A site that mixes exposed hydrophobic side chains with charged and polar ones poses a double problem: a binder must cover the greasy surface while leaving each polar group either a partner or access to water. The target here, an Rrf2 family transcriptional regulator from Actinomycetota, presents such a site.

The target sequence is MRMSAKAEYAVRAMIQLATVPDGTLVKTDDLAQAQGIPPQFLVDILTNLRTDRLVRSHRGREGGYELARPGKDISIADVLRCIDGPLASVRDIGLGDLPYSGPTAALTDVWRALRASMRSVLEETTLADVATGSLPKHVAQLADDYRKQESQRHGTARTGD

The starting design, a 64-residue minibinder, is SREEFILDAFEYMLEFVKEKVKEMDPEEKKEFVKKMREEIKEWLKQQGDEYEEERLKLFDSLFQ

All structures and judgements of binding below come from computation, not from experiment.

On the binder's first helix, Phe5 rests against target Ala5, Glu8 and Tyr9, while Tyr12, Met13 and Phe16 gather around target Phe41. The second helix meets target Gln40 and the loop bearing Gly36 and Pro38. Each round edits the reference, meaning the best design so far, and is judged against it.

In round 1, p.Phe5Asp + p.Ala9Gln + p.Trp43Phe is predicted to leave the binder far less able to bind the target. In the reference, binder Phe5 covers target Ala5 and Tyr9, and binder Trp43 donates or shares hydrogen bonds with target Tyr9 and the Gly36 backbone. The variant cannot be placed reliably, so its contacts are unknown. Aspartate plausibly suits that patch poorly, and phenylalanine lacks the indole NH of tryptophan.

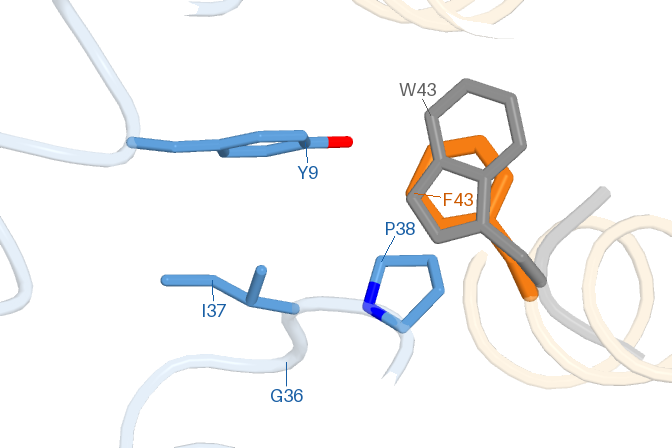
Binder edit p.Trp43Phe is shown beside target Tyr9, Gly36 and Pro38, with the old side chain gray, the new one orange and target residues blue. In every panel, a dashed line is a polar contact in that particular model; the discussion ignores those that don't recur across predictions.

Round 2 sets p.Ser1Asn + p.Glu39Val + p.Trp43Leu against the reference, and the computed verdict is far worse. Binder Glu39 and Trp43 both lie against target Pro38 beforehand, whereas Ser1 has no lasting contact. No dependable binding mode emerges afterward. Losing the broad indole is again a suspect, although the accompanying edits prevent a firm assignment.

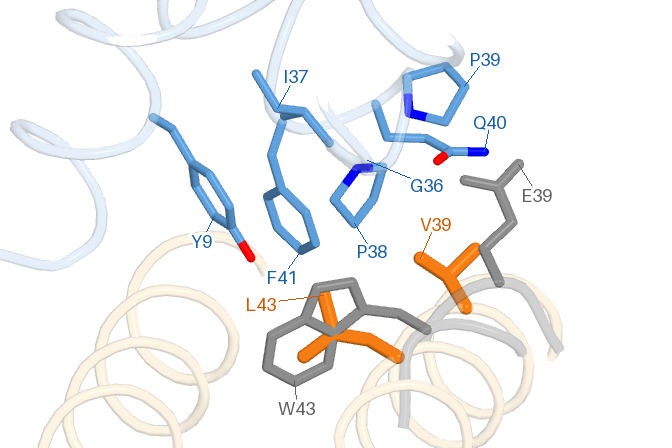
Edits p.Trp43Leu + p.Glu39Val appear with target Tyr9 and the stretch from Gly36 to Phe41.

With p.Glu4Asp + p.Asp8Trp + p.Met13Arg, in round 3, the binder is expected to bind far less avidly. Binder Glu4 originally forms a salt bridge with target Arg2, Asp8 hydrogen-bonds to the target Ala5 backbone, and Met13 touches target Pro38 and Phe41. The new complex is too uncertain to read, but a shorter acid, a bulky ring and a charge on hydrophobic surface could each do harm.

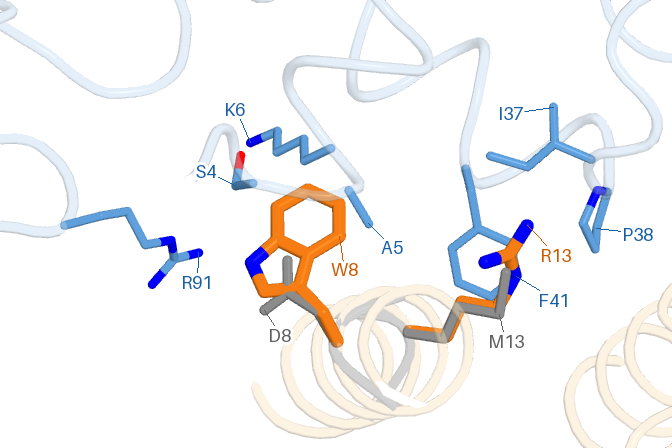
Edits p.Asp8Trp + p.Met13Arg are laid onto the earlier design's pose near target Ala5, Pro38 and Phe41.

In round 4, the modelled outcome of p.Phe5Arg + p.Asp8Tyr + p.Met36Gln is a large loss of engagement. The edits replace binder Phe5 and Asp8, which both contact target Ala5, and binder Met36, which leans on target Gln40. The variant finds no convincing position. Disturbing ring packing and a backbone hydrogen bond on adjacent helical turns is a possible cause.

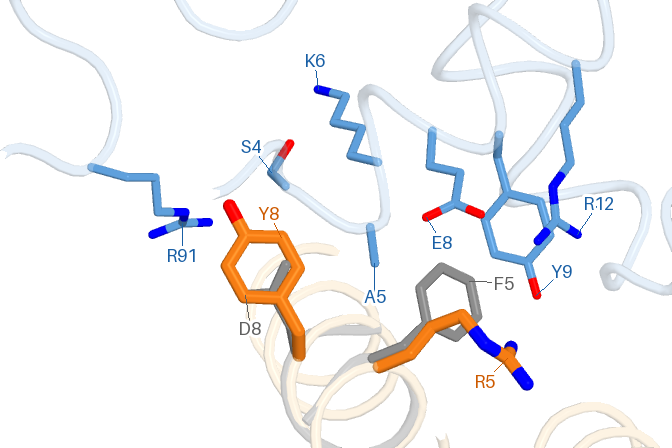
Edits p.Asp8Tyr + p.Phe5Arg are overlaid on the earlier design's pose beside target Ala5, Glu8 and Tyr9.

Should p.Tyr12Arg + p.Ile40Val of round 5 be adopted, the target is predicted to be held far more weakly. Binder Tyr12 nestles against target Lys6, Phe41 and Ile45 and hydrogen-bonds to Asp44 and the Phe41 backbone. Arginine keeps only the packing against Phe41, the shorter valine loses isoleucine's contact with that ring, and the binder shifts. Although arginine could in principle pair with Asp44, it apparently cannot reproduce the fit of tyrosine.

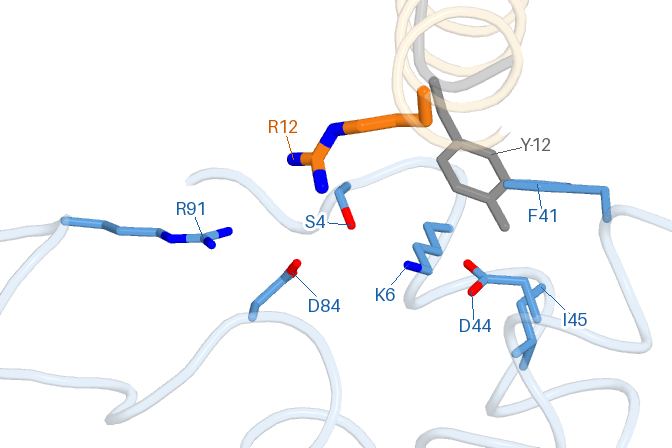
Edit p.Tyr12Arg is shown among target Lys6, Phe41, Asp44 and Ile45.

If p.Ala9Phe + p.Tyr12Arg + p.Glu39Ser is applied, in round 6, predicted binding falls steeply. In the reference, binder Ala9 grazes target Ala5 and Tyr9, and Glu39 meets target Pro38. The variant yields no trustworthy contacts. It shares the loss of Tyr12 with the previous round, which suggests a common cause and leaves the other edits unjudged.

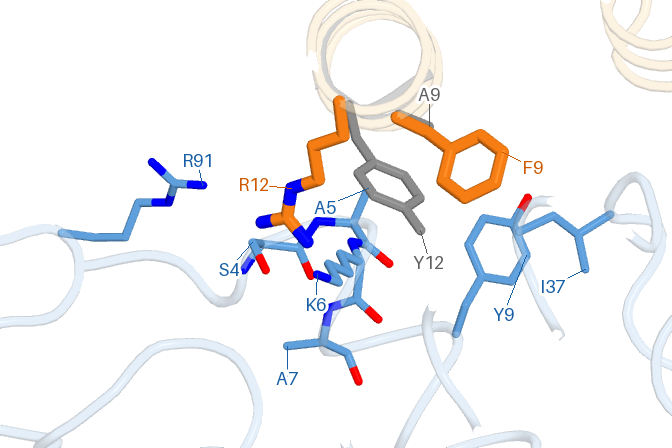
Edits p.Tyr12Arg + p.Ala9Phe are placed on the earlier design's pose near target Ala5, Lys6 and Tyr9.

In round 7, p.Glu39Ser + p.Glu42Gln + p.Tyr51Lys is predicted to leave the binder better able to bind. Binder Ser39 touches target Pro38 just as glutamate does, and binder positions 42 and 51 have no persistent target contact before or after. The contacts therefore do not explain the gain. All three edits pass into the new reference.

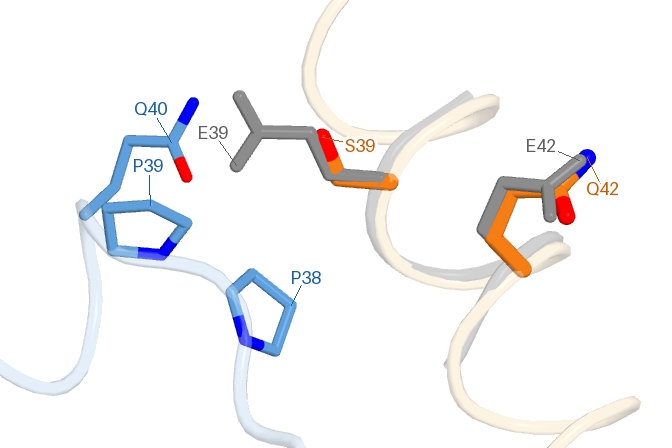
Edits p.Glu39Ser + p.Glu42Gln appear with target Pro38, Pro39 and Gln40.

Round 8 compares p.Ala9Phe + p.Asp25Ser with that reference, and the computed result is better. Where binder Ala9 scarcely reaches the target, Phe9 lies against target Ala5, Lys6 and Tyr9. Binder Ser39 also gains a hydrogen bond to target Gln40, while Tyr12 loses touch with target Ile45. The ring probably fills underused space, though a contribution from binder loop position 25, outside the interface, cannot be excluded. Both edits are carried forward.

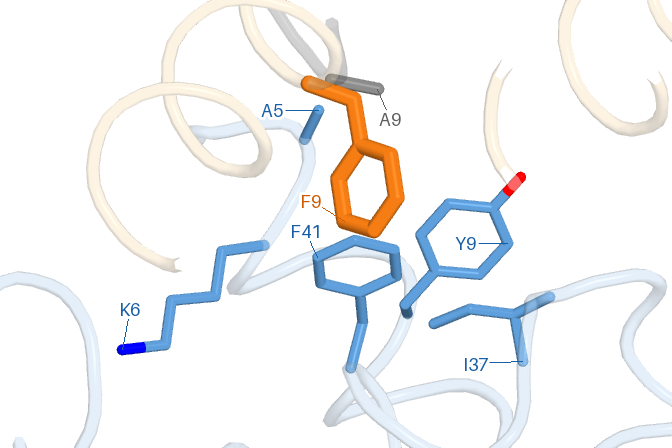
Edit p.Ala9Phe is shown with target Ala5, Lys6, Tyr9, Ile37 and Phe41.

With p.Met13Ser + p.Met36Tyr + p.Gln47Glu, in round 9, the binder is expected to bind less avidly. Binder Ser13 still touches target Phe41, Tyr36 reaches Phe41 as well as Gln40, and position 47 stays marginal. Binder Phe9 trades target Lys6 for Phe41, and Gln46 gains a hydrogen bond to the target Gly36 backbone, but Tyr12 loses its bond to the Phe41 backbone. That loss, or serine's thinner hydrophobic cover, may outweigh the additions.

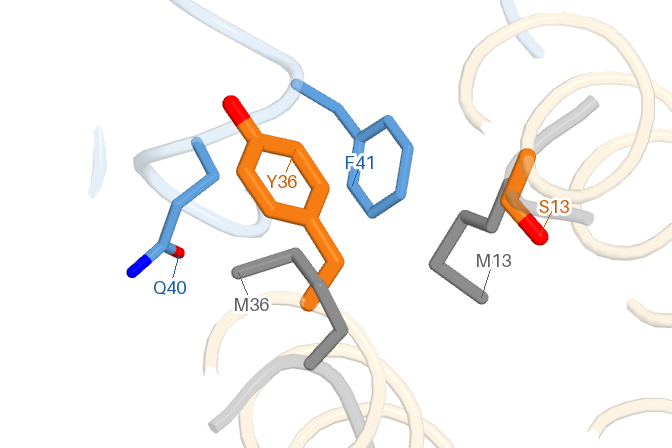
Edits p.Met36Tyr + p.Met13Ser are drawn beside target Gln40 and Phe41.

In round 10, the modelled outcome of p.Phe16Tyr + p.Ile40Val + p.Gln47Asp is essentially no change. Binder Tyr16 keeps target Phe41 and Asp44 but releases Gln40, Val40 retains Phe41, and Asp47 only brushes target Tyr9. New packing by binder Val17 and Met36 on Phe41, and by Lys35 on Gln40, may compensate. The tolerance of valine here points toward Tyr12 as the larger loss in round 5. The reference stands.

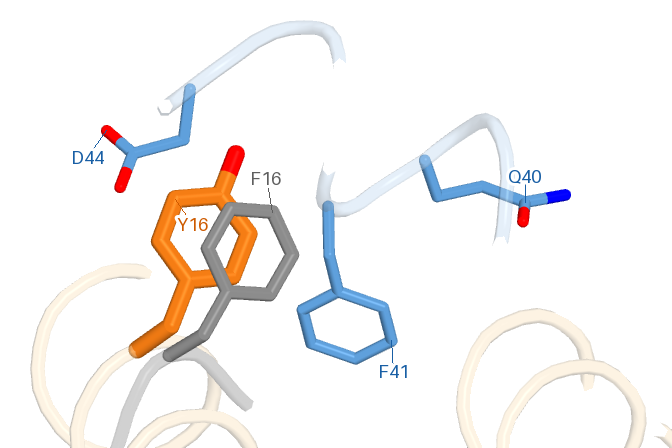
Edit p.Phe16Tyr appears with target Gln40, Phe41 and Asp44.

Should p.Asp8Leu + p.Phe16Pro + p.Gln47Met of round 11 be adopted, the predicted hold is far weaker. Leucine cannot make the side-chain hydrogen bond from binder Asp8 to target Ala5. Proline removes the ring spanning target Gln40, Phe41 and Asp44 and, lacking a backbone NH, tends to disrupt helices. Either could explain why no credible complex is found.

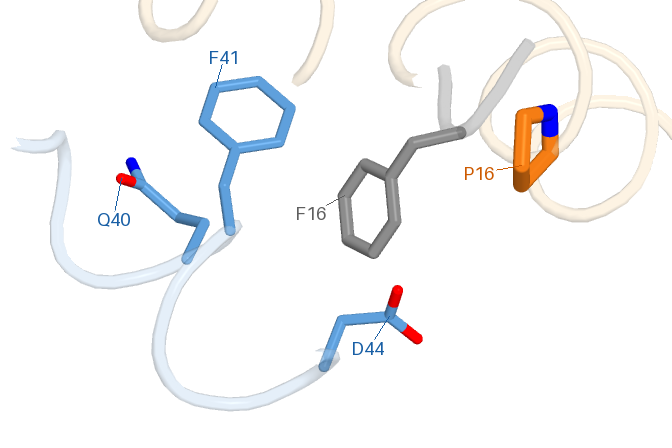
Edit p.Phe16Pro is superimposed on the earlier design's pose by target Gln40, Phe41 and Asp44.

If p.Phe5Val + p.Phe9Tyr + p.Tyr12His is applied, in round 12, computed binding drops sharply. The original rings together cover the target from Ala5 and Tyr9 across to Phe41, and the variant's placement is uncertain. Valine offers less surface, tyrosine adds a hydroxyl needing a partner, and histidine may be too short for the hydrogen bonds of binder Tyr12.

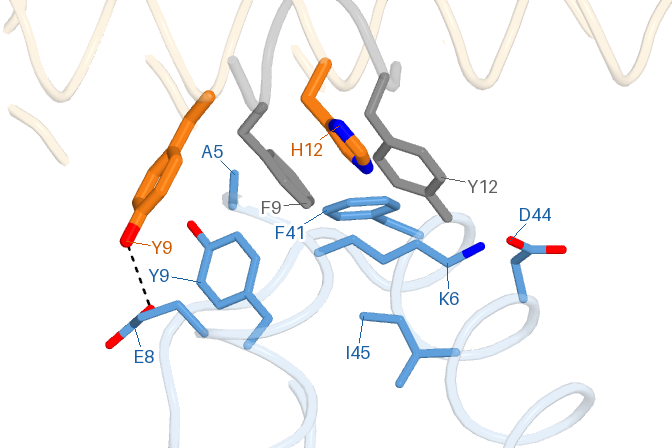
Edits p.Phe9Tyr + p.Tyr12His are shown near target Lys6, Tyr9, Phe41 and Asp44.

In round 13, p.Phe5Leu + p.Phe9Gln + p.Trp43Phe is predicted to leave the binder much less able to bind. Each replaced binder residue contacts target Tyr9, the phenylalanines by packing and the tryptophan by a hydrogen bond. No reliable arrangement remains, perhaps because so much of that tyrosine's enclosure changes at once.

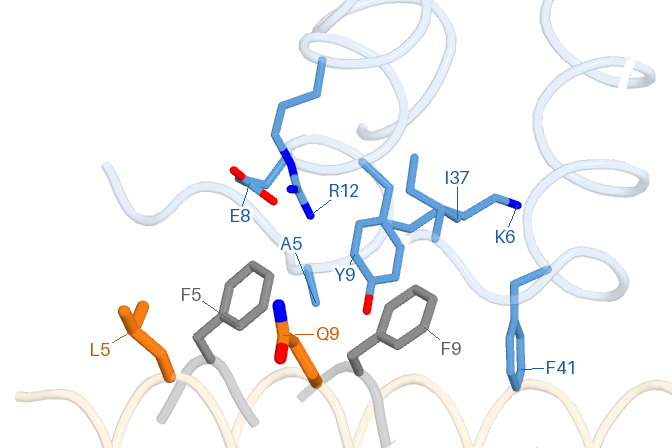
Edits p.Phe9Gln + p.Phe5Leu appear beside target Ala5, Lys6, Glu8 and Tyr9.

Round 14 weighs p.Phe9Thr + p.Lys35Arg against the reference, and the computed verdict is far worse. Binder Thr9 keeps target Tyr9 but loses Ala5 and Lys6, while position 35 makes no stable contact either way. Binder Asp8 lets go of target Ala5, and Ser39 loses its hydrogen bond to target Gln40. Extra packing on target Pro38, Phe41 and Ile45 does not make up the difference. Together with round 8, this suggests that Phe9 helps seat the first helix.

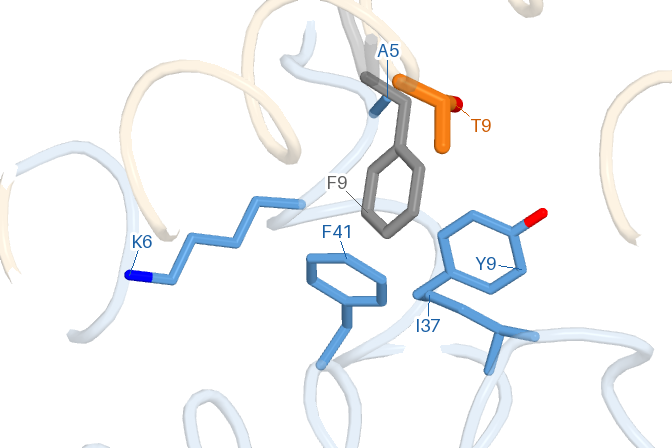
Edit p.Phe9Thr is drawn with target Ala5, Lys6 and Tyr9.

With p.Phe5Ser + p.Met13Val, in round 15, the binder is expected to bind much less avidly. Serine removes the ring covering target Ala5, Glu8 and Tyr9. Valine, short and less suited to a helix, replaces the flexible methionine against target Phe41. The variant has no well-defined position, so reduced packing remains an inference.

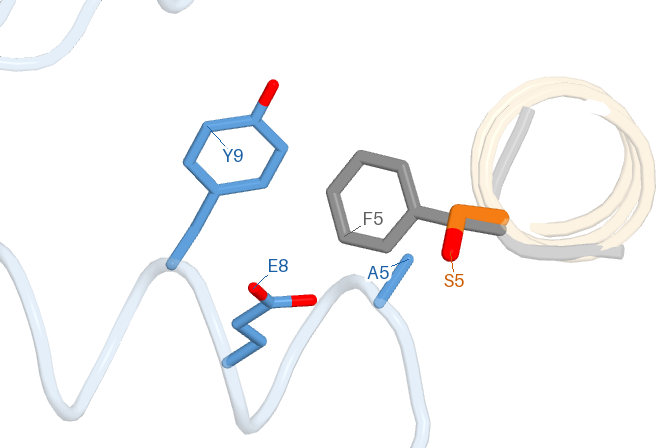
Edit p.Phe5Ser is shown beside target Ala5, Glu8 and Tyr9.

In round 16, the modelled outcome of p.Phe5Tyr + p.Phe9Leu + p.Met36His is a large loss. The edits alter the binder rings over target Ala5 and Tyr9 and the methionine against target Gln40, and new contacts cannot be assigned. The first two changes look conservative, so this patch may be selective for shape, although histidine could also be responsible.

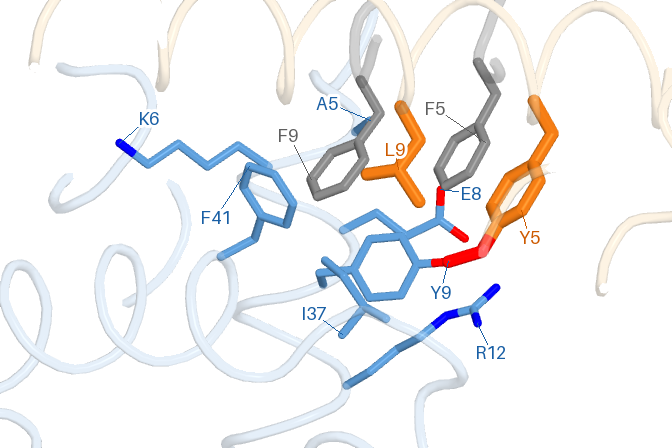
Edits p.Phe9Leu + p.Phe5Tyr appear near target Ala5, Lys6, Glu8 and Tyr9.

Should p.Glu19Arg + p.Met36Gln + p.Lys41Glu of round 17 be adopted, the target is predicted to be held more tightly. Binder Glu19 has no regular partner on the target, whereas Arg19 forms a salt bridge with target Asp44. Binder Gln36 preserves methionine's packing on target Gln40 and adds a hydrogen bond to it. Binder position 41 stays outside the interface, and Trp43 gains contact with target Ile37. The new polar pairs plausibly drive the gain, though neither is tested alone. All three edits enter the reference.

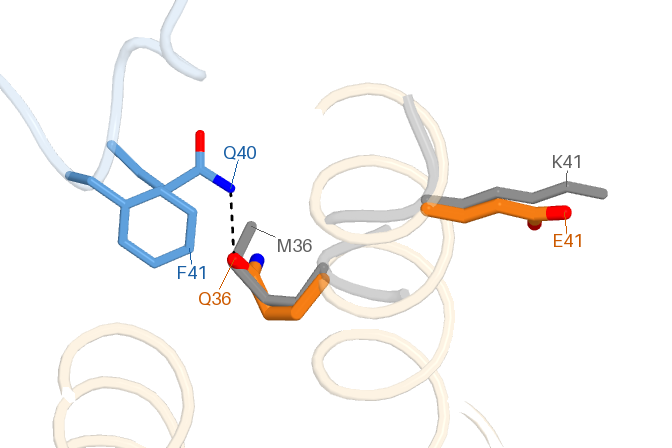
Edits p.Met36Gln + p.Lys41Glu are shown with target Gln40 and Phe41.

This reference is the best design overall, with a confidently modelled interface and far better predicted binding than the start. It combines the edits of rounds 7, 8 and 17, and its sequence is SREEFILDFFEYMLEFVKRKVKEMSPEEKKEFVKKQRESIEQWLKQQGDEKEEERLKLFDSLFQ

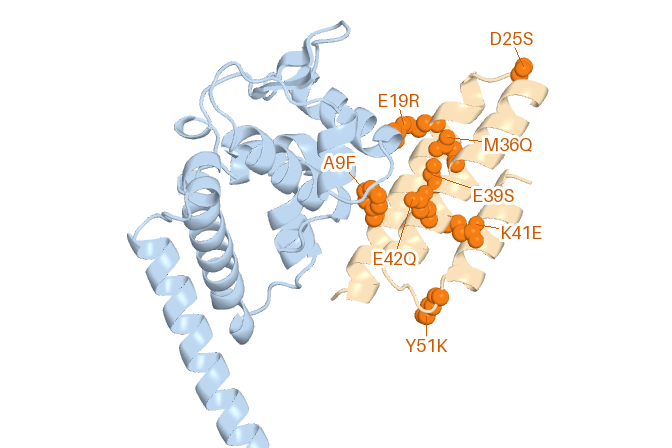
The whole final complex shows the target in pale blue and the binder in pale orange, with side chains that differ from the start as orange spheres.

For this target, the predictions favor an aromatic core. Binder Phe5 and Phe9 cover the patch around target Ala5 and Tyr9, and binder Trp43 links Tyr9 to the loop at Ile37 and Pro38. Binder Tyr12 supplies both a ring for target Phe41 and hydrogen bonds to its backbone and Asp44. Hydrophobic side chains at binder positions 13 and 40 and an aromatic one at 16 complete the cover of Phe41, with some latitude at 16 and 40.

Around that core, the predictions favor matched polar groups: binder Asp8 and Gln46 for the backbones of target Ala5 and Gly36, binder Gln36 and Ser39 for target Gln40, and binder Arg19 for target Asp44. With the caution that every edit is tested in company, they disfavor smaller or more polar replacements at binder positions 5 and 9, the loss of Tyr12 or Trp43, bulky hydrophobic groups at position 8, and proline within the first helix.